# Fitting a Minibinder to a Cell Wall Hydrolase

An arginine, flanked by two others on the same helix, stood out on the target, a cell wall hydrolase from Rhodospirillales. It offered a binder both a charged tip and a long hydrocarbon stem.

Target sequence: MSTPILATAADLDIMARTLWAEARGEGIPGMMAVAHVICERRRRRRWYGKSVPGFDDHTIAAVCRKEWQFSCWNAGDPNLPKLLAVDLSDRHFRRAMLVACAVVNGEAGYGDITQGSDHYYAMNTPIPKWARGRQHVVAIGRHLFFNDIP

Starting minibinder: DDDDDDDEDIELDKSLFEVLMNMLAFQLKRIKESGGNKKLVKDGLEFIAKYAVAIIKIRKKLKIDDDDLERIIERYGIKIKEAIAVLKKFSQ

Backbone model:
């Protein structure tokens, strides 16, 4: 089922930092869900990982660093200095690295629990325009996941 | 309690070590099969540089010996001696 994705060390590091920032309080299932959205966006290509300065098109790193998609990377975000400083002495970052590697490598037990979703939002934030009138396919942790967004 | 957290950390670190070594073995296999493709060699060396300290620390903490290590990377058909030879041949 899961075919390994070719990923560099930079891809894995940036992905793990994204998972840490987006889901560090939600455990492995929350991190897996976000990881699979990243991978689905890479697979679909579209605008998700295109024209990102400093990164080859349609890489995992490009998807994570696409402007405005994962706010933890925005200048001025209070999590940005933290995510740049975190390392593997942090158990949540070890968990994020494990999930990033296991999802990318297609390891058993780290499959797509989001039913092919490429969109999500956090329940504690205002409903985005793209989600209005649409039904999420699954809720995992504090996130609602969607797979039929045009 | 605290004892449960220690067991979870051991299992986490064991799983992390295994996927890091599997990814390294995969990269080395691709380098070998490509005849030392320059990009693949560069990517593999960067992976080692980035994670070598973590790999060493976890191996020491979990007391993973050479037999265990060989079992972990056997998934990709590369023995430890072959891995070293690939790195020597293509990192010169």
């Amino acid at each position: 089922m899961s075919t390994p994705i070719l990923a560099t060390a930079a891809d894995l590091d940036i992905m793990a930092r994204t998972l840490w920032a987006e889901a560090r309080g939600e455990g492995i299932p929350g991190m897996m869900a976000v990881a699979h959205v990243i991978c689905e966006r890479r697979r679909r290509r579209r605008w998700y990982g295109k024209s990102v300065p400093g990164f080859d098109d349609h890489t995992i790193a490009a998807v994570c660093r696409k402007e405005w998609q994962f706010s933890c990377w925005n200048a001025g975000d209070p999590n940005l200095p933290k995510l740049l400083a975190v390392d593997l002495s942090d158990r949540h970052f070890r968990r994020a690295m494990l999930v990033a590697c296991a999802v990318v490598n297609g390891e058993a037990g780290y499959g797509d629990i989001t039913q092919g979703s490429d969109h999500y939002y956090a329940m504690n934030t205002p409903i985005p325009k793209w989600a209005r009138g649409r039904q999420h396919v699954v809720a995992i942790g504090r996130h609602l996941f969607f797979n039929d967004i045009p | 309690d605290d004892d449960d957290d220690d067991d979870e950390d051991i299992e986490l670190d064991k799983s992390l070590f295994e996927v890091l070594m599997n990814m390294l073995a995969f990269q080395l296999k691709r380098i070998k099969e490509s005849g030392g493709n320059k990009k693949l060699v560069k990517d593999g060396l960067e992976f080692i540089a980035k994670y070598a300290v973590a790999i060493i620390k976890i191996r020491k903490k979990l007391k993973i010996d050479d037999d265990d290590l060989e079992r972990i990377i056997e998934r990709y058909g590369i023995k430890i001696k072959e891995a070293i030879a690939v790195l020597k041949k293509f990192s010169q």

All structures and outcomes here were computed from predicted models of the interface, not measured. Each variant introduced substitutions into the best binder so far, called the incumbent, and these were carried forward only if it ranked higher.

## The first helix and its surroundings

Variant 1 changed leucine 16 to glutamine and tyrosine 76 to arginine. The binder's Leu16 had rested against target Arg94, Met97 and Leu98, while its Tyr76 had no steady partner. The variant ranked far lower. No reliable binding pose emerged, perhaps because a polar amide suited that hydrocarbon surface poorly.

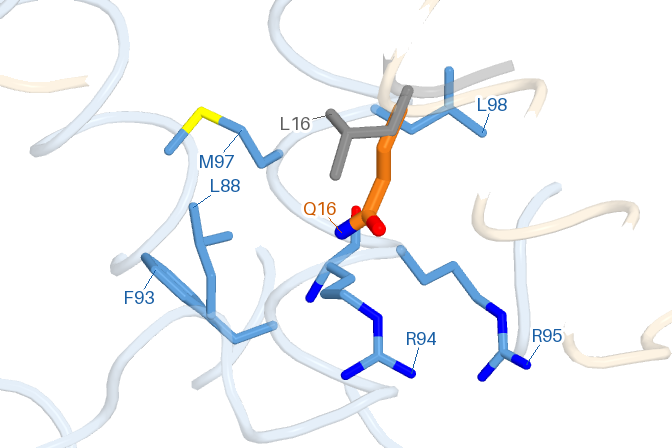
Leucine 16 (gray, old) to glutamine (orange, new), laid onto the incumbent's pose, with target residues including Arg94, Met97 and Leu98 in blue. These views use one predicted model apiece and draw its polar contacts as dashes; a bond that most other predictions lack is treated as absent in the text.

Variant 2 changed the same leucine 16 to methionine, along with glutamate 46 to methionine, where the glutamate had grazed target Ala9. It ranked lower. In a shifted pose, binder Met16 met target Leu88 and Arg94, while binder Met46 found no partner. Leaving target Met97 and Leu98 may have contributed.

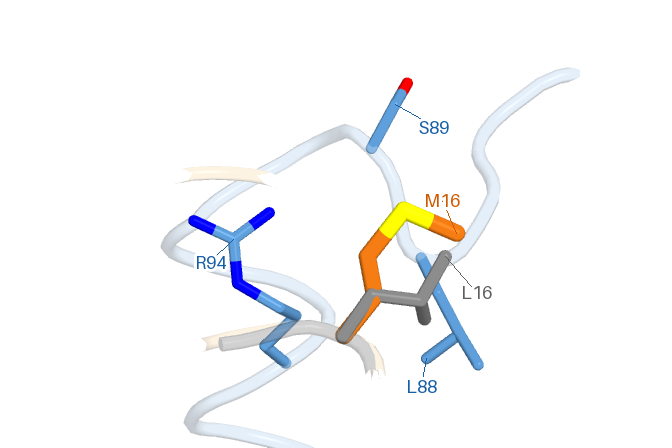
Leucine 16 to methionine near target Leu88 and Arg94, with the incumbent laid onto the new pose.

Variant 3 combined leucine 16 to isoleucine with arginine 30 to serine, removing a side chain that had lain against target Leu6. The ranking hardly moved. The binder docked differently, with its Ile16 on target Leu88 and its Ser30 free, so the result did not show that isoleucine fitted the leucine's original seat.

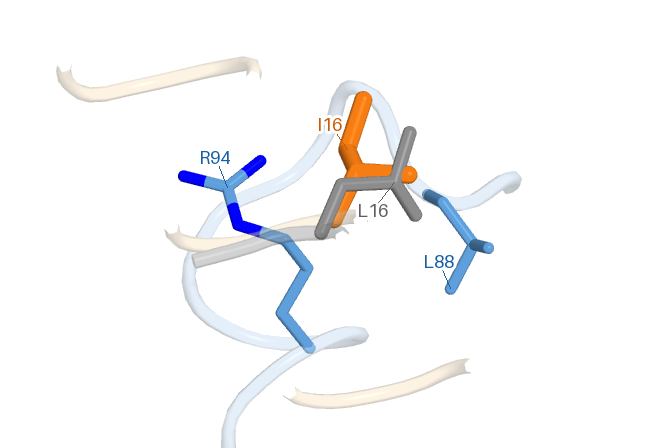
Leucine 16 to isoleucine near target Leu88 and Arg94, with the incumbent laid onto the new pose.

Variant 4 changed lysine 39 to glutamate and lysine 79 to arginine. Neither lysine had engaged the target steadily. The pair was predicted to be tolerated. Both new residues also stayed free, which probably explained the indifference.

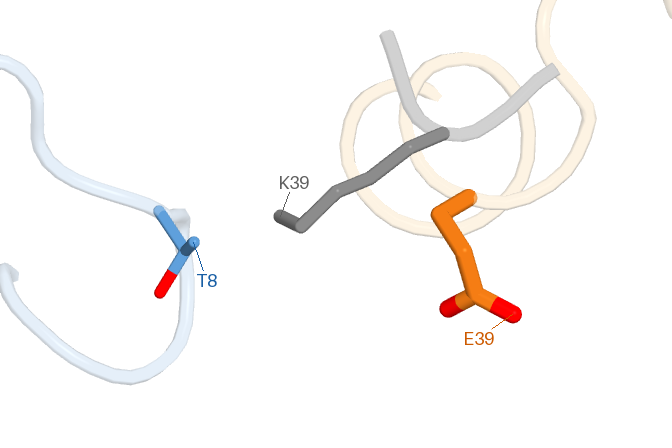
Lysine 39 to glutamate, with target Thr8.

Variant 5 paired glutamate 8 to glutamine with leucine 16 to histidine. The glutamate had formed salt bridges with target Arg91 and Arg95, beside the leucine's seat. The result was predicted to be severely damaging. No dependable pose was found; lost charge pairing, a polar ring at position 16, or both could have been responsible.

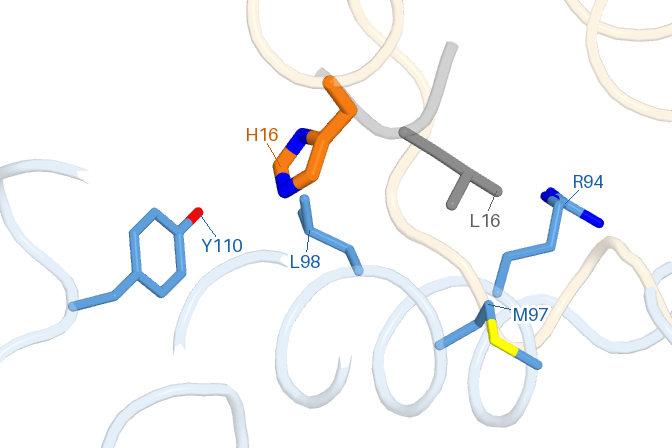
Leucine 16 to histidine, laid onto the incumbent's pose near target Arg94, Met97 and Leu98.

Variant 6 changed valine 19 to tryptophan and the unengaged tyrosine 76 to leucine. The valine had touched target Leu98 and Cys101. This design ranked lower. The tryptophan kept those contacts and added target Ala102, Asn105 and Glu107, but binder Glu8 lost its bridge to target Arg91. The bulky ring may have disturbed the fit elsewhere.

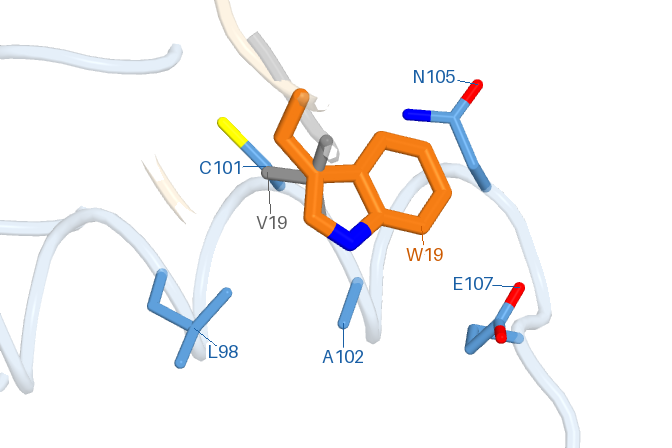
Valine 19 to tryptophan among target Leu98, Cys101, Ala102, Asn105 and Glu107.

Variant 7 changed that same valine 19 to lysine and the free lysine 39 to arginine. It ranked below the incumbent. New salt bridges joined binder Lys19 to target Glu107 and binder Arg39 to target Asp56, so the contacts did not readily explain the decline. Possibly a long, charged side chain was costly beside target Leu98 and Cys101.

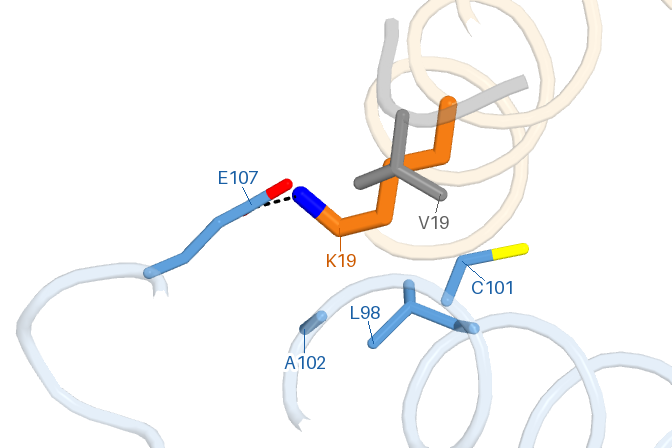
Valine 19 to lysine beside target Leu98, Cys101, Ala102 and Glu107.

Variant 8 combined aspartate 13 to glutamine with leucine 16 to glutamine. Both original residues had engaged target Arg94, the aspartate through a salt bridge. The ranking fell sharply. In a different pose, binder Gln13 had no partner, and binder Gln16 hydrogen-bonded to the backbone of target Leu88. The amide apparently favored a polar partner over the leucine's seat.

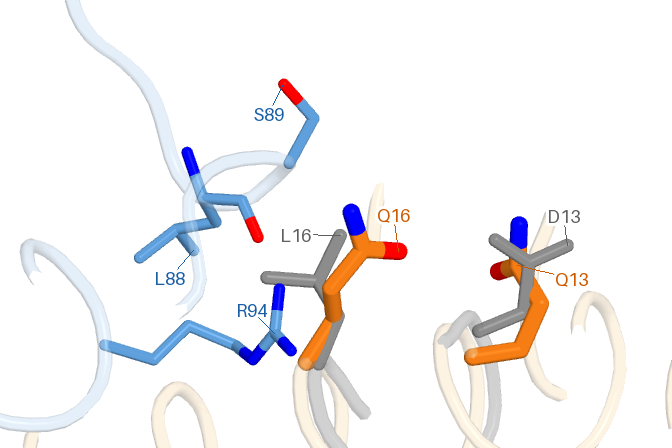
Leucine 16 to glutamine and aspartate 13 to glutamine near target Leu88 and Arg94, with the incumbent laid onto the new pose.

## Across the two contacting helices

Variant 9, still built on the starting design, changed methionine 23 to alanine and aspartate 43 to glutamine. The methionine had pressed against target Leu12, Cys101 and Asn105, and the aspartate had brushed target Thr8. The variant ranked higher and became the incumbent. Binder Ala23 only grazed target Asn105, while binder Gln43 settled against target Thr8. New hydrogen bonds linked the backbone of binder Val19 to target Asn105, and binder Gln27 to the backbone of target Ala7. The smaller alanine may have let the helix approach more closely, although neither substitution was tested alone.

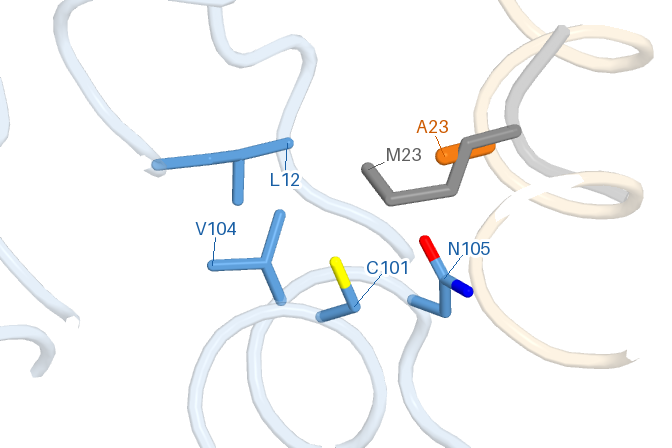
Methionine 23 to alanine near target Leu12, Cys101 and Asn105.

Variant 10 changed aspartate 5 to asparagine and phenylalanine 47 to isoleucine. The aspartate had skimmed target Arg91, and the ring had covered target Ala9 and Leu12. It ranked far lower. Position 5 kept its glancing contact, but binder Ile47 traded target Leu12 for Thr8, and binder Tyr51 no longer leaned on target Ala9. Isoleucine probably lacked the ring's reach.

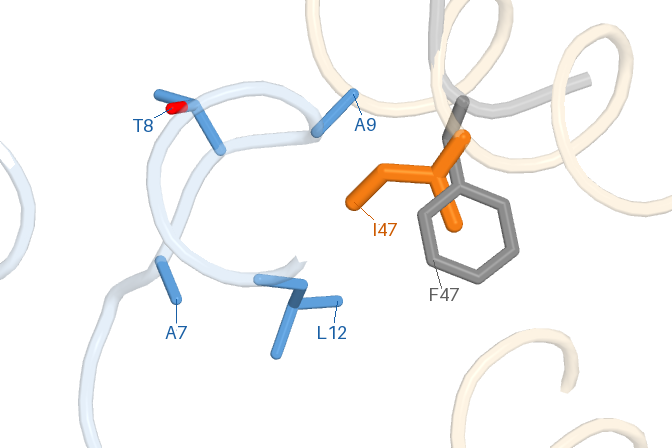
Phenylalanine 47 to isoleucine near target Thr8, Ala9 and Leu12.

Variant 11 introduced leucine 16 to tyrosine, at the seat on target Arg94, Met97 and Leu98, and leucine 40 to phenylalanine, at a position without steady contacts. The combination was predicted to be highly damaging. No convincing pose remained, suggesting that tyrosine was too large or too polar for the seat.

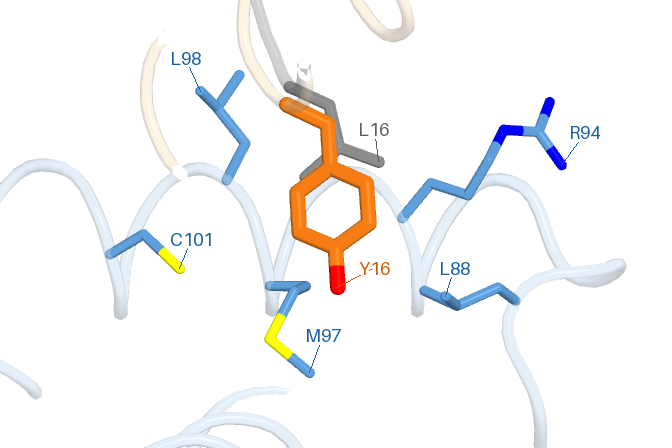
Leucine 16 to tyrosine, laid onto the incumbent's pose near target Arg94, Met97 and Leu98.

## Along the target from Arg94 to Glu107

Variant 12 changed serine 15 to asparagine and asparagine 22 to serine. Binder Ser15 had touched target Leu98, and binder Asn22 had hydrogen-bonded to target Glu107. The design ranked lower. Position 15 kept its contact, but the new serine scarcely reached target Asn105 and Glu107, and was probably too short.

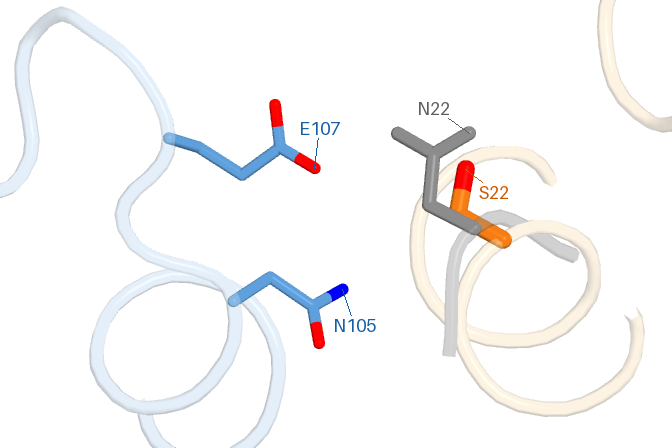
Asparagine 22 to serine beside target Asn105 and Glu107.

Variant 13 changed valine 19 to alanine and asparagine 22 to isoleucine. In the incumbent, both had contacted target Glu107, and the valine had also lain against target Leu98, Cys101 and Ala102. The pair was predicted to be advantageous and was carried forward. Binder Ala19 kept only the backbone hydrogen bond to target Asn105, while binder Ile22 nestled against target Asn105 and Glu107. Elsewhere, the binder's Phe26, Lys39 and Tyr76 gained contacts with target Asn105, Asp56 and Met1, respectively. Moving bulk one turn along the helix may have improved the fit, but the credit belonged to the pair.

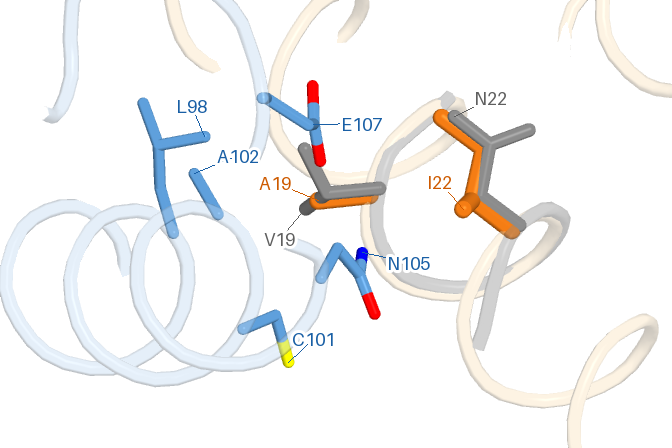
Valine 19 to alanine and asparagine 22 to isoleucine near target Cys101, Asn105 and Glu107.

Variant 14 changed the unengaged aspartate 3 to glutamate and leucine 12 to phenylalanine. That leucine had sat on target Arg94, Arg95 and Leu98. The variant ranked lower. Position 3 stayed free, while the ring exchanged target Arg94 for Ile28, and binder Ile22 lost target Glu107. The larger side chain may have nudged the helix out of place.

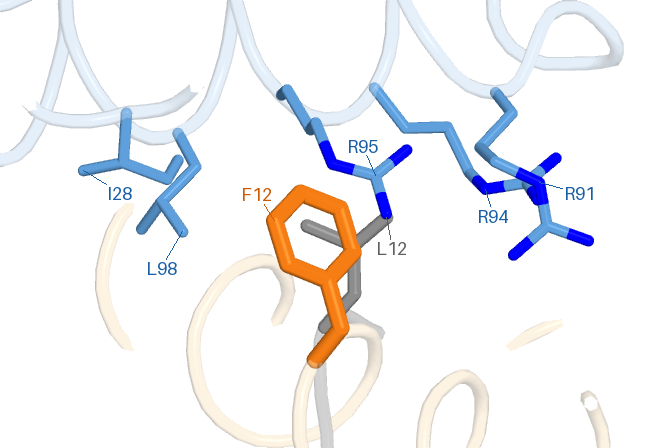
Binder leucine 12 to phenylalanine among target Ile28, Arg94, Arg95 and Leu98.

## The second helix over target Ala9

Variant 15 repeated aspartate 3 to glutamate, now with tyrosine 51 to valine. The tyrosine had touched target Ala9 and Met97 and hydrogen-bonded to the alanine's backbone. It ranked far below the incumbent. Neither new residue held a steady contact, and valine was presumably too short to span the gap.

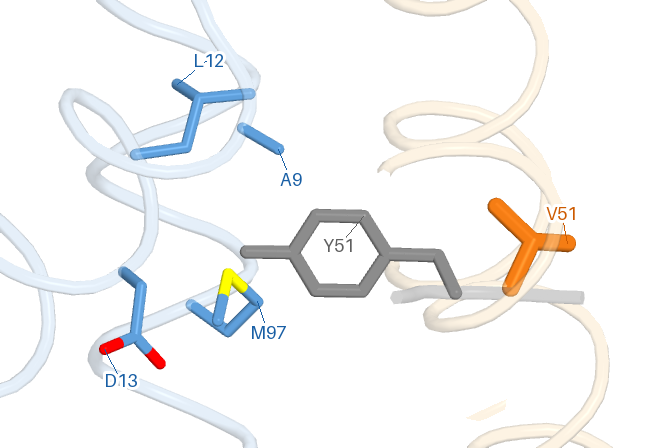
Tyrosine 51 to valine near target Ala9, Leu12 and Met97.

Variant 16 changed the same tyrosine 51 to phenylalanine, together with glutamate 8 to arginine. By then the glutamate only grazed target Arg91. The substitutions were predicted to be tolerated, and the incumbent stayed. Binder Arg8 remained marginal, while binder Phe51 lay against target Ala9, Leu12 and Met97 without the hydrogen bond. Set beside the valine result, this suggested that the ring mattered more than the hydroxyl.

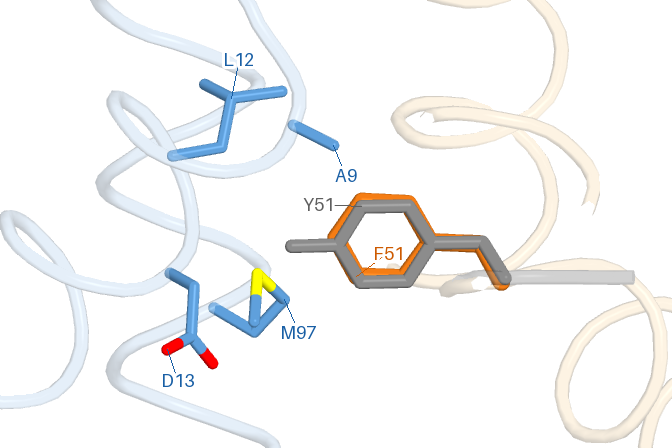
Tyrosine 51 to phenylalanine near target Ala9, Leu12 and Met97.

Variant 17 changed lysine 50 to arginine and isoleucine 58 to valine. The lysine had lain along target Ala9 and Asp13, forming a salt bridge with the latter; the isoleucine had no steady target contact. The design ranked far lower. Binder Val58 stayed clear of the target and binder Arg50 kept the bridge, but neither the arginine nor binder Tyr51 rested against target Ala9 any longer. The broader arginine tip may have disrupted this corner, though altered packing within the binder at position 58 could not be excluded.

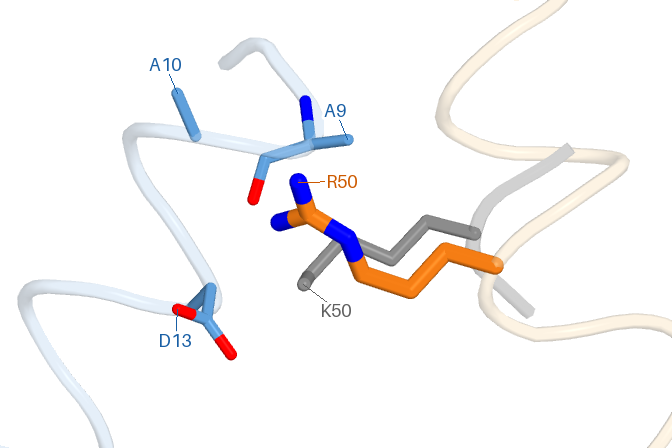
Lysine 50 to arginine near target Ala9, Ala10 and Asp13.

## The whole interface

The best design was variant 13, which ranked far higher than the start and had a confidently predicted interface. It carried valine 19 to alanine, asparagine 22 to isoleucine, methionine 23 to alanine and aspartate 43 to glutamine.

Final sequence: DDDDDDDEDIELDKSLFEALMIALAFQLKRIKESGGNKKLVKQGLEFIAKYAVAIIKIRKKLKIDDDDLERIIERYGIKIKEAIAVLKKFSQ

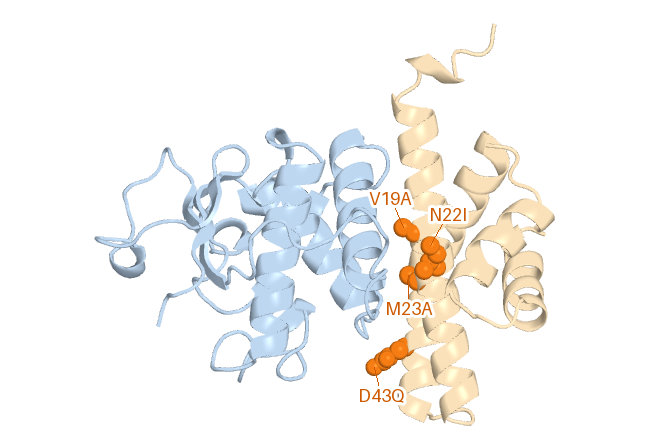
The final complex, with the target pale blue, the binder pale orange and the substituted side chains as orange spheres.

On the binder's first helix, the predictions favored leucines at 12 and 16 against the surface around target Arg94 and Leu98, with aspartates at 9 and 13 pairing with target arginines. Further along, they favored small residues at 19 and 23 in combination with isoleucine at 22. On the second helix, they favored aromatic rings at 47 and 51 over target Ala9, Leu12 and Met97, and lysine at 50 beside target Asp13, accompanied by glutamine at 43 on target Thr8.

Because substitutions came in pairs, each preference remained an inference. Within that limit, the predictions argued against polar or aromatic residues at binder position 16, extra bulk at 12 or 19, a shorter side chain at 22, and the loss of either ring at 47 or 51.